# Fitting an antibody Fv to the helix and strand surface of an ACT domain protein

The site on this ACT domain-containing protein from Spirosomataceae poses a mixed chemical problem. Its helices set hydrophobic side chains among glutamines and arginines, and a neighboring strand offers backbone hydrogen bonding. A binder must cover the nonpolar patches without stranding the polar groups between them. All structures and outcomes here are computed by a structure prediction model, and real binding may differ.

Target: MYEQPQPDLPTLPSWQTVFQITGFDRLNFVGDVTNAIPQDEHCRILNLSFEADGVRAFGHLTVQTNDQQHFLLITRRLQSVKGLVSITQIN

Starting Fv: VH: QVQLQQSGPELVRPGVSVKISCKGSGYDFNKAFIHWVKQSHAKSLEWIGVFIVKLNVTNYNQKFKGRATMTVDKSSSTAYMELARLTSEDSAIYYCARDTLEKTPGEDPFYWGQGTSVTVSS VL: DIVLTQSPASLAVSLGQRATISCRASESVSSSSLHFLNWFQQKPGQPPKLLISAGSRLASGVPARFIGSGSGTDFSLNIHPVEEDDTAMYFCQQDASLELTFGGGTKLEIK

Modelled complex:
């Protein structure tokens, strides 16, 4: 059995940020949170975990980027989500 | 309560530099994005750039790259913008403004300093 | 650069009536239901003050008679009823990109 090896690329500098997010429980809140993340080759959602209790939605979003300036764009976009109450960077 | 206090008016000759300060209070300076904005006589607003304090990273409007230098002093919660090789066209009011990495409940995303008037006389 | 075009450049409105200010972007400043368009008020001799963020979200202490709306490339600020204290310059500003840009401003006067 033969597999063609993938080349080992050097790990490019990357930054991983965990956001703790709370908001009002509403239709499409989590969808709007994910839509706030830029759709480009510089940014990637690694993890998304949200819960809701009928009043509040809360959870964690982990984002990785290879461009430090994209964290500015991510935070500005997240603040635009309707019903968002708080954003805290955990790490 | 978020407050940004800028340094006082500057009257300078052409060809010199000016350095404007912007002291912040009422928020975590390390989590701030500090923007600088020029307002000319025509009332138009022009973005100069942003300093991302936590990352120690800058992004400049290409028009000002090479003339504007943004720095911070974290120990005094103060941001600085230095503009070099001034001409009469640089006469304007310069603002700092704070944006943030985090959102606290009830906090607005954007707060302005009172402005610093720069007059370049020939 | 995303160019923002405001209209009108100046506007005179009778006390108690409606003022409408338009902001058109050269490309979309929205993503799905998210809007990256802010409105600022600047009274004479003062710095700009945030009125509306995210297209329609009222800033702290701003009365509900200020209404932001729109999506994509077309946004508006409505003030109804206008009051004497509303005499100011009004600017739209986008934060959809890393480089911020501003509209040219609209001067509102109350007659």
């Amino acid at each position: 059995m033969y597999e063609q090896p993938q080349p080992d690329l050097p790990t490019l500098p990357s930054w991983q940020t965990v956001f703790q997010i709370t908001g009002f429980d509403r239709l499409n809140f989590v969808g709007d949170v994910t839509n706030a993340i830029p759709q480009d080759e510089h940014c990637r959602i690694l993890n998304l975990s949200f819960e809701a209790d009928g009043v509040r939605a809360f959870g964690h979003l982990t984002v990785q980027t290879n461009d430090q300036q994209h964290f500015l764009l991510i935070t500005r976009r997240l603040q635009s989500v309707k019903g968002l109450v708080s954003i805290t960077q955990i790490n | 309560q978020v407050q940004l206090q800028q340094s006082g008016p500057e009257l300078v000759r052409p060809g010199v530099s000016v350095k404007i300060s912007c002291k912040g209070s009422g928020y975590d300076f390390n989590k701030a994005f500090i923007h600088w904005v020029k307002q000319s006589h025509a009332k138009s607003l022009e973005w100069i750039g942003v300093f991302i304090v936590k990352l120690n990273v800058t992004n400049y409007n290409q028009k000002f790259k090479g003339r504007a230098t943004m720095t911070v002093d974290k120990s005094s919660s103060t941001a600085y913008m230095e503009l070099a090789r001034l001409t009469s066209e640089d006469s304007a009011i310069y603002y700092c403004a704070r944006d943030t990495l985090e959102k606290t409940p009830g906090e607005d995303p954007f707060y302005w300093g009172q402005g610093t008037s720069v007059t370049v006389s020939s | 650069d995303i160019v923002l075009t405001q209209s009108p450049a100046s506007l005179a409105v009778s006390l108690g009536q409606r003022a409408t200010i338009s902001c058109r972007a050269s490309e979309s400043v929205s993503s799905s239901s998210l809007h990256f368009l802010n409105w600022f008020q600047q009274k004479p001799g003062q710095p700009p003050k945030l009125l509306i963020s995210a297209g329609s979200r009222l800033a702290s202490g701003v009365p509900a008679r200020f209404i932001g709306s729109g999506s994509g490339t077309d946004f508006s600020l409505n003030i109804h009823p206008v009051e004497e204290d509303d005499t100011a310059m009004y600017f739209c500003q986008q934060d959809a990109s890393l480089e911020l840009t501003f509209g040219g401003g609209t001067k509102l006067e109350i007659k």

Numbering is sequential along each chain. Binder residues carry VH or VL, and unlabeled residues belong to the target. Each step is compared with the reference, the best design up to that point.

## Step 1: VH P105Y, VL S97K and VL L98T

VH Pro105, in CDR-H3, rests on Val85 and Ser86. In CDR-L3, VL Ser97 makes a backbone hydrogen bond to Arg76, and VL Leu98 contacts Gln69 and Leu73. The combined change is predicted to be neutral for binding and is not kept.

VH Tyr105 pairs its backbone with Val85, and VL Thr98 adds His70, but VL Lys97 lacks the Arg76 bond and VH Lys103 loses some packing. Gains and losses may cancel.

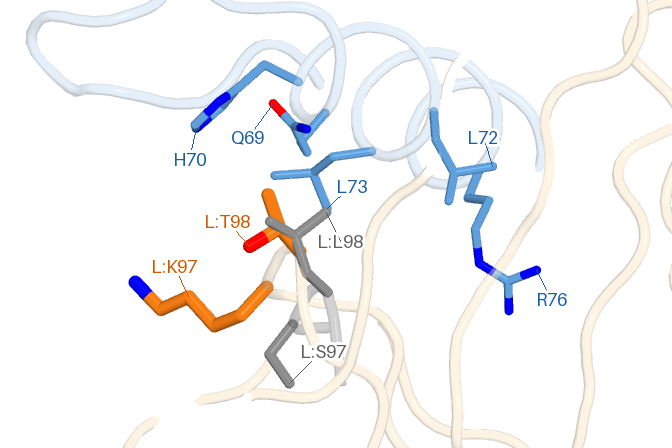
VL L98T and S97K near Gln69, Leu73 and Arg76, with old side chains gray, new ones orange and target residues blue. Throughout, dashed lines are the polar contacts of just the one model drawn; the description keeps to bonds found in a majority of the models.

## Step 2: VH F110Y

VH Phe110, in CDR-H3, has no consistent target contact. The F110Y variant is predicted to bind more tightly and becomes the reference.

VH Tyr110 only grazes Arg76. A hydroxyl may suit that polar neighborhood, but so faint a contact does not explain the gain.

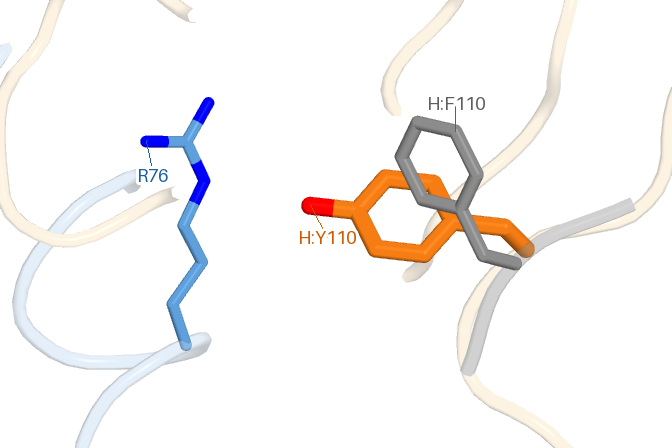
VH F110Y with target Arg76.

## Step 3: VL L34F

VL Leu34, in CDR-L1, lies against Ala36, Ser80 and Val81. For L34F, predicted binding is much lower, and the leucine stays.

The ring keeps Ala36 and Ser80 and reaches Asn35 and Arg77, but loses Val81. Heavy chain contacts also shift, including loss of the hydrogen bond from VH Lys54 to Gln89. The ring is probably too bulky to settle where leucine does.

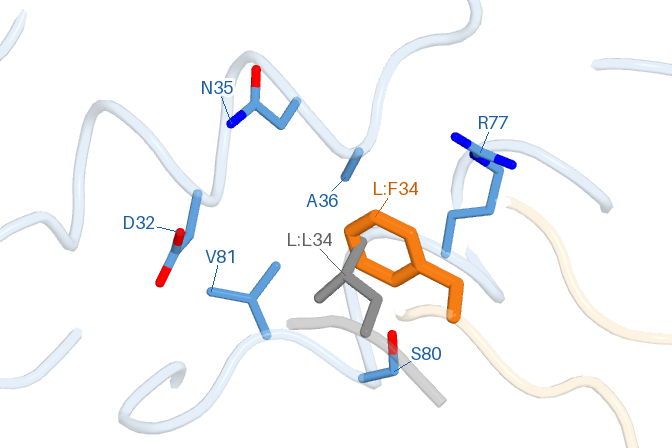
VL L34F among Asn35, Ala36, Arg77, Ser80 and Val81.

## Step 4: VH L55N, VH V57F and VH Y110E

In CDR-H2, VH Leu55 contacts Phe71, and VH Val57 contacts Gln68 and Gln69. VH Tyr110 grazes Arg76. With these changes, the modelled association deteriorates, and none is kept.

VH Asn55 still meets Phe71, VH Phe57 spans Trp15, Gln68 and Phe71, and VH Glu110 finds no stable partner. Hydrogen bonds from VH Lys54 to Gln89 and VH Thr58 to Gln69 disappear. Those losses or the missing tyrosine could be responsible, but no single change is isolated.

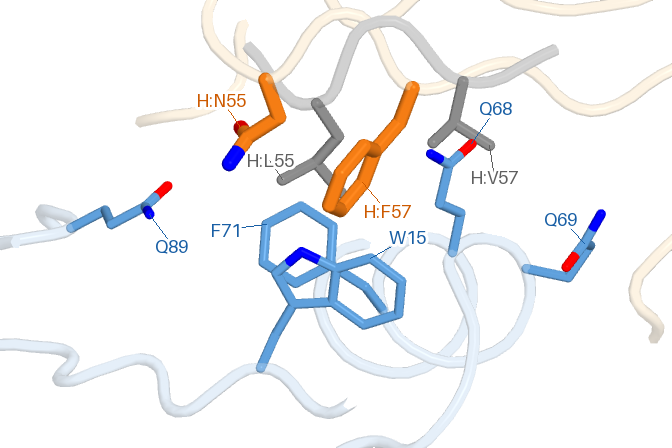
VH V57F and L55N near Trp15, Gln68, Gln69 and Phe71.

## Step 5: VH V57W

Here VH Val57, against Gln68 and Gln69, changes alone to tryptophan. Predicted affinity is raised, and the variant becomes the reference.

The indole lies on Gln68, while VH Phe33 and VH Leu101 gain contact with Phe71. Some contacts with Gln69 and Ile87 are lost. A broad ring against the glutamine, together with better coverage of Phe71, plausibly outweighs them.

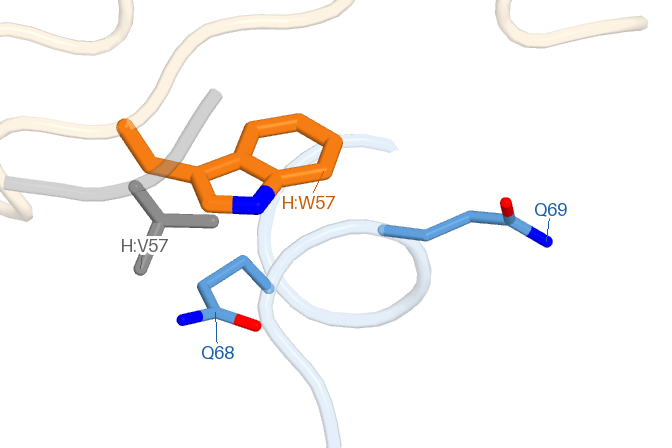
VH V57W beside Gln68 and Gln69.

## Step 6: VL L34V

Valine replaces VL Leu34, which contacts Ala36, Ser80 and Val81. The change is predicted to hurt binding severely and is discarded.

The shorter side chain reaches only Ser80. Both valine and phenylalanine lose Val81, which suggests that this hydrophobic spot needs leucine's particular length and shape.

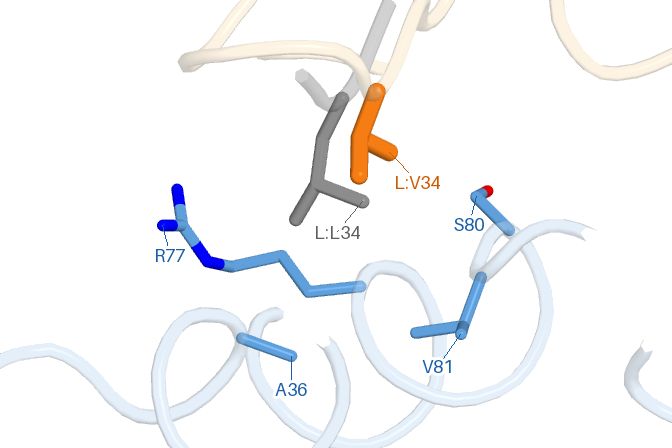
VL L34V with Ala36, Arg77, Ser80 and Val81.

## Step 7: VL S56L

VL Ser56, in CDR-L2, makes no lasting target contact. The S56L variant is expected to bind about as tightly as the reference, which stands.

Leucine also fails to engage the target, so its added hydrophobic surface apparently has nothing to cover.

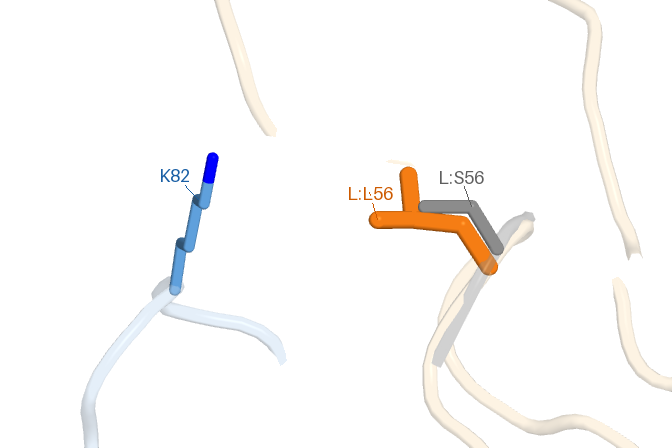
VL S56L with target Lys82.

## Step 8: VL S33R

VL Ser33, in CDR-L1, lightly touches Asp32. For S33R, computed binding is steady, and the change is not adopted.

Arginine forms a salt bridge with Asp32 and lies against Asn28, while VH Lys54 loses packing on Gln89. An exposed ion pair often barely repays the cost of shedding water, which may apply here.

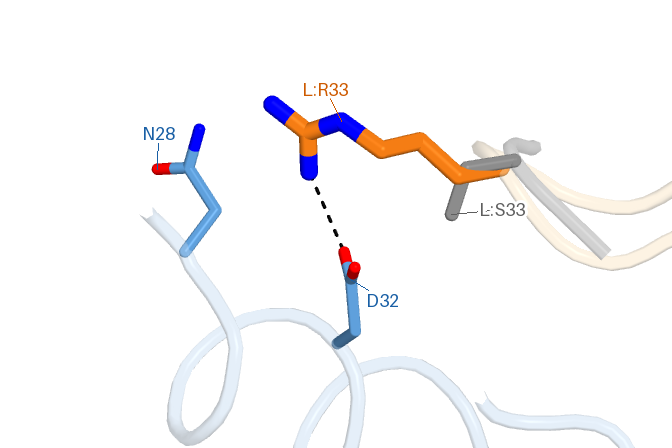
VL S33R beside Asn28 and Asp32.

## Step 9: VH T104L

VH Thr104, in CDR-H3, just brushes Val85. With T104L, the modelled association holds, and threonine remains.

Leucine skims Val85, Ser86 and Thr88. VH Leu101 gains a backbone hydrogen bond to Gln79, but VH Phe33 and VH Val50 lose helix contacts. The result looks like an even trade.

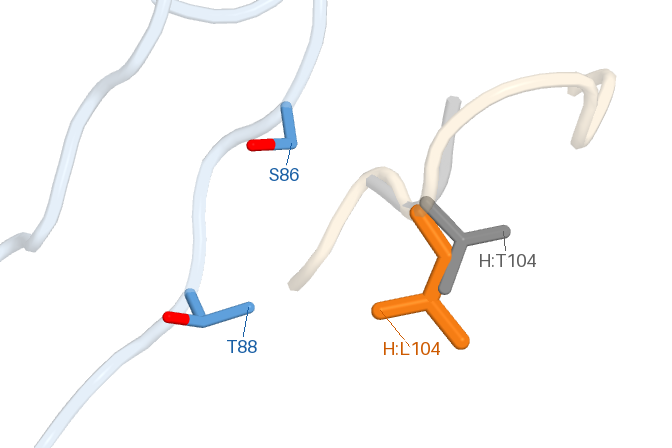
VH T104L near Ser86 and Thr88.

## Step 10: VL S33P

Proline replaces VL Ser33 at its faint contact with Asp32. Predicted affinity is neither raised nor lowered, so the reference stands.

Proline touches Asp32 just as lightly. Tolerance of serine, arginine and proline suggests that little depends on this side chain.

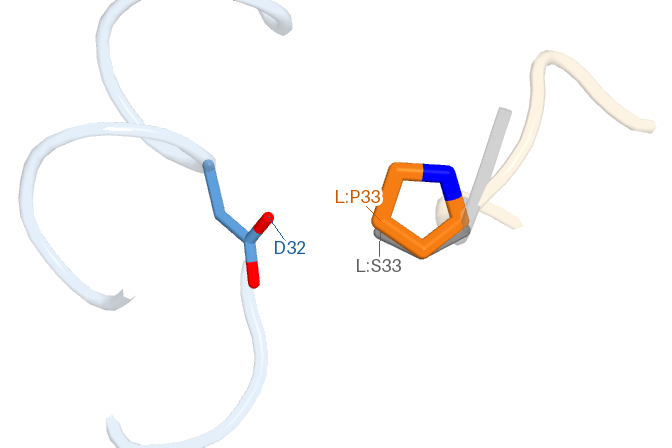
VL S33P beside Asp32.

## Step 11: VH L55N, VH L101Y and VL S33R

VH Leu55 contacts Gln68 and Phe71, VH Leu101 in CDR-H3 contacts Phe71, Thr75 and Gln89, and VL Ser33 brushes Asp32. The combined change is predicted to help binding, and all three substitutions enter the reference.

VH Asn55 hydrogen bonds to Gln68. VH Tyr101 keeps the leucine's partners and adds a hydrogen bond to Gln89, while VH Lys103 gains packing on Ser86 and Ile87. VL Arg33 pairs with Asp32, although it approaches the like-charged Arg26. Since S33R alone was neutral, the heavy chain changes are likelier contributors, but their shares are unresolved.

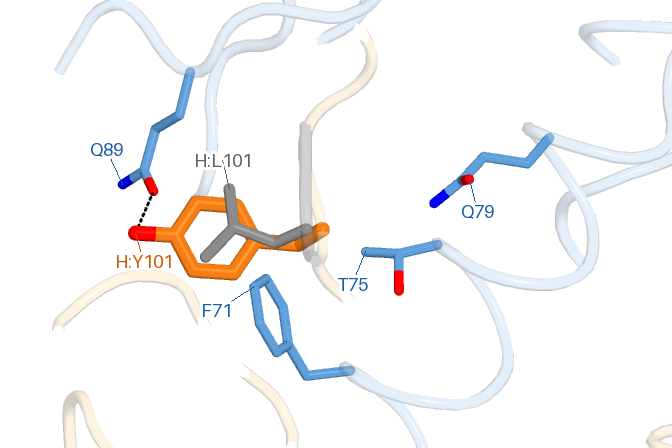
VH L101Y among Phe71, Thr75, Gln79 and Gln89.

## Step 12: VH N55L

VH Asn55, hydrogen bonded to Gln68, reverts to leucine. This variant is predicted to bind about as tightly as the reference, so asparagine stays.

Leucine contacts Trp15, Gln68 and Phe71, apparently replacing the polar bond with packing. With asparagine dispensable, VH Tyr101 becomes the likeliest source of the previous gain, though it is never tested alone. Its hydrogen bond to Gln89 disappears here without evident cost, so the ring's packing may matter more.

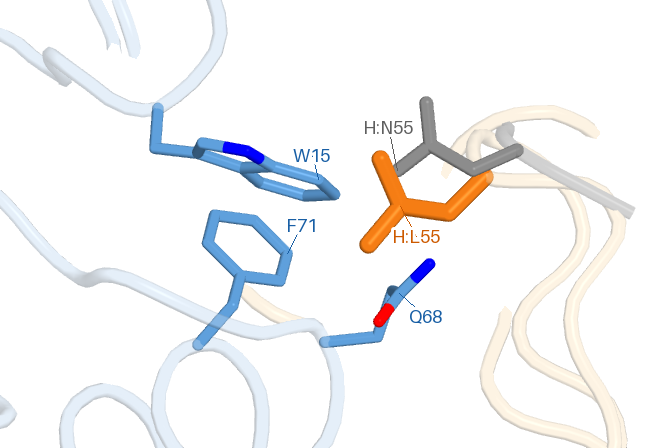
VH N55L near Trp15, Gln68 and Phe71.

## Step 13: VL F36N

VL Phe36, in CDR-L1, covers Arg77 and Ser80. For F36N, predicted binding is steady, and phenylalanine is retained.

Asparagine only skims Arg76, Arg77 and Ser80, while VH Asp99 gains a salt bridge to Arg76. Either the ring contributes little or the ion pair compensates.

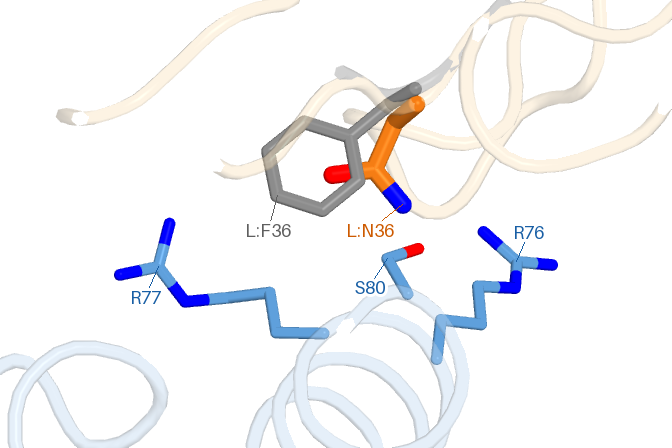
VL F36N with Arg76, Arg77 and Ser80.

## Step 14: VL S97I

VL Ser97 hydrogen bonds to Arg76 through its backbone. With S97I, the computed association holds, and the reference is unchanged.

Isoleucine lacks that bond and barely reaches Leu73, but VL Asp95 forms a salt bridge with Arg76. The arginine seems able to exchange one polar partner for another.

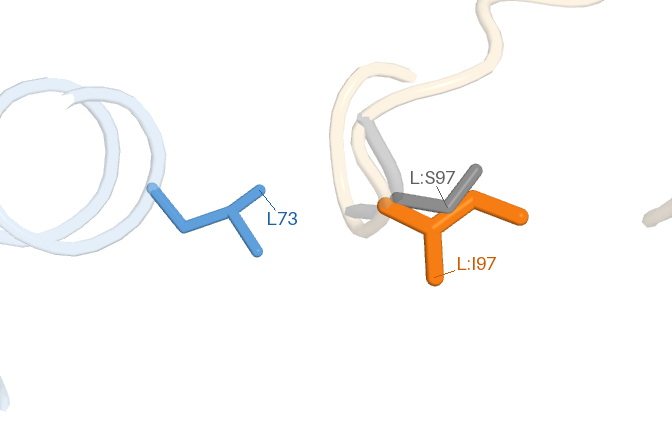
VL S97I near Leu73.

## Step 15: VL L98M

VL Leu98, which now contacts Gln69 and Leu72, changes to methionine. Predicted affinity stays level, and the change is set aside.

Methionine keeps only Gln69. Arg76 loses its bond to the VL Asp95 backbone but gains salt bridges with that residue and VH Asp99, perhaps offsetting the reduced packing.

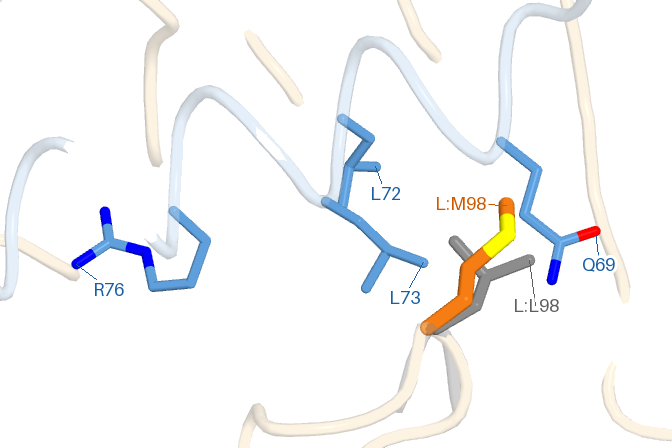
VL L98M among Gln69, Leu72, Leu73 and Arg76.

## Step 16: VL L98W

Tryptophan replaces VL Leu98 against Gln69 and Leu72. The change is predicted to be neutral for binding and is not carried forward.

Despite its size, the indole packs only against Gln69. Arg76 trades its bonds to the CDR-L3 backbone for contacts with VH Asp99 and VH Pro109. This position seems open enough to accept varied shapes without rewarding bulk.

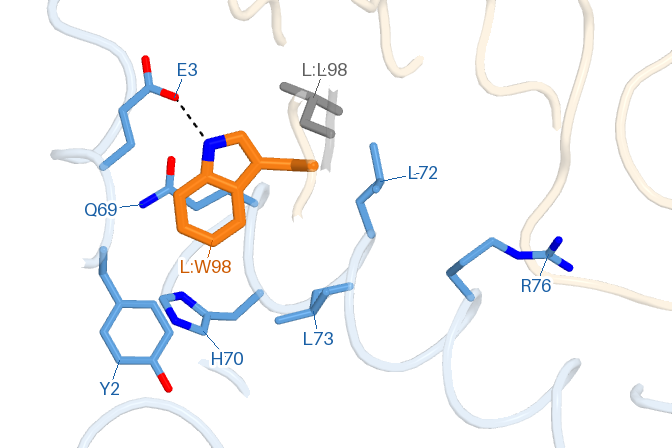
VL L98W with target residues including Gln69, Leu72, Leu73 and Arg76.

## Step 17: VL R57Y

VL Arg57, in CDR-L2, hydrogen bonds to the backbone of Gln79 and Val81. The R57Y variant is expected to bind about as tightly as the reference, which keeps its arginine.

Tyrosine has no persistent target contact, and the VH Asp99 salt bridge to Arg76 reappears. The lost bonds may be worth little or may be compensated.

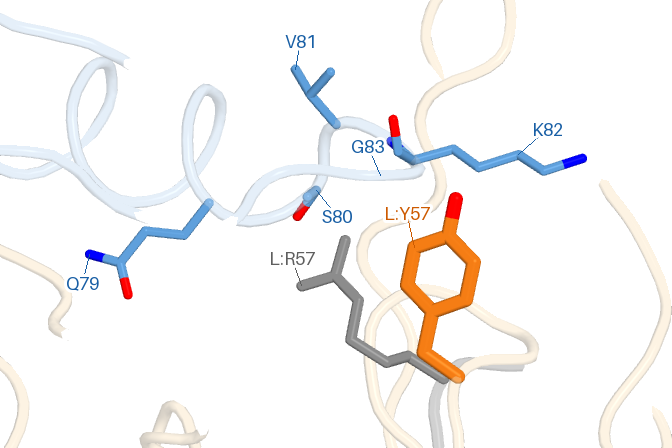
VL R57Y beside the segment from Gln79 to Gly83.

## Step 18: VL S97R

Arginine replaces VL Ser97, whose backbone bonds to Arg76. For S97R, predicted binding is steady, and serine remains.

The backbone bond persists and the longer side chain adds no contact, consistent with a position that is largely indifferent to its side chain.

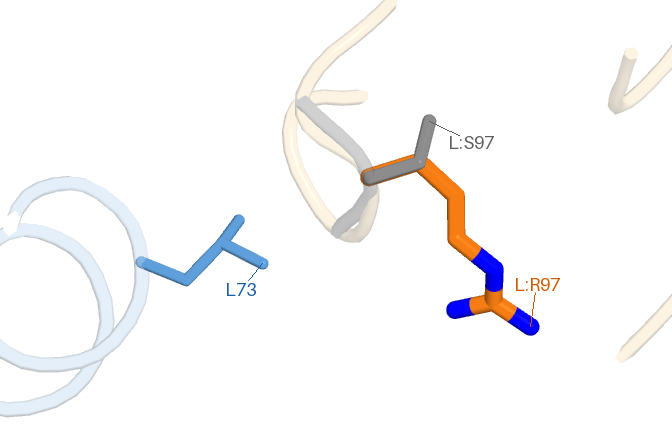
VL S97R near Leu73.

## The resulting design

The best design comes from step 11 and carries VH L55N, V57W, L101Y and F110Y with VL S33R. It is predicted to bind far better than the starting Fv, and its interface is modelled with confidence.

Final Fv: VH: QVQLQQSGPELVRPGVSVKISCKGSGYDFNKAFIHWVKQSHAKSLEWIGVFIVKNNWTNYNQKFKGRATMTVDKSSSTAYMELARLTSEDSAIYYCARDTYEKTPGEDPYYWGQGTSVTVSS VL: DIVLTQSPASLAVSLGQRATISCRASESVSSSRLHFLNWFQQKPGQPPKLLISAGSRLASGVPARFIGSGSGTDFSLNIHPVEEDDTAMYFCQQDASLELTFGGGTKLEIK

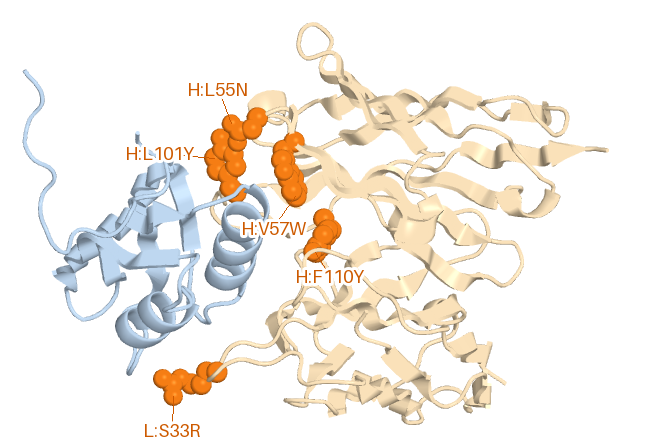
The final complex, with the target pale blue, the binder pale orange and side chains that differ from the start as orange spheres.

## What the target wants from a binder

The predictions most clearly favor leucine at VL 34, fitted against Ala36, Ser80 and Val81. In the heavy chain they favor tryptophan at VH 57 against Gln68 and tyrosine at VH 110 near Arg76, although the latter preference is unexplained. Tyrosine at VH 101, spanning Phe71, Thr75 and Gln89, is probably favorable too.

The modelled interface also rests on residues that are never varied. VH Phe33, VH Val50 and VH Ile52 cover Leu72, VH Lys103 pairs its backbone with Ile87, and VH Lys54 and VH Glu102 hydrogen bond to Gln89. Arg76 takes polar partners from backbone or acidic side chains, with no clear preference.

The predictions leave latitude at VH 55 and 104 and at VL 33, 36, 56, 57, 97 and 98, where extra bulk or charge alone brings no gain. They argue against enlarging VL Leu34 to phenylalanine or shortening it to valine, and against combining VH L55N, V57F and Y110E.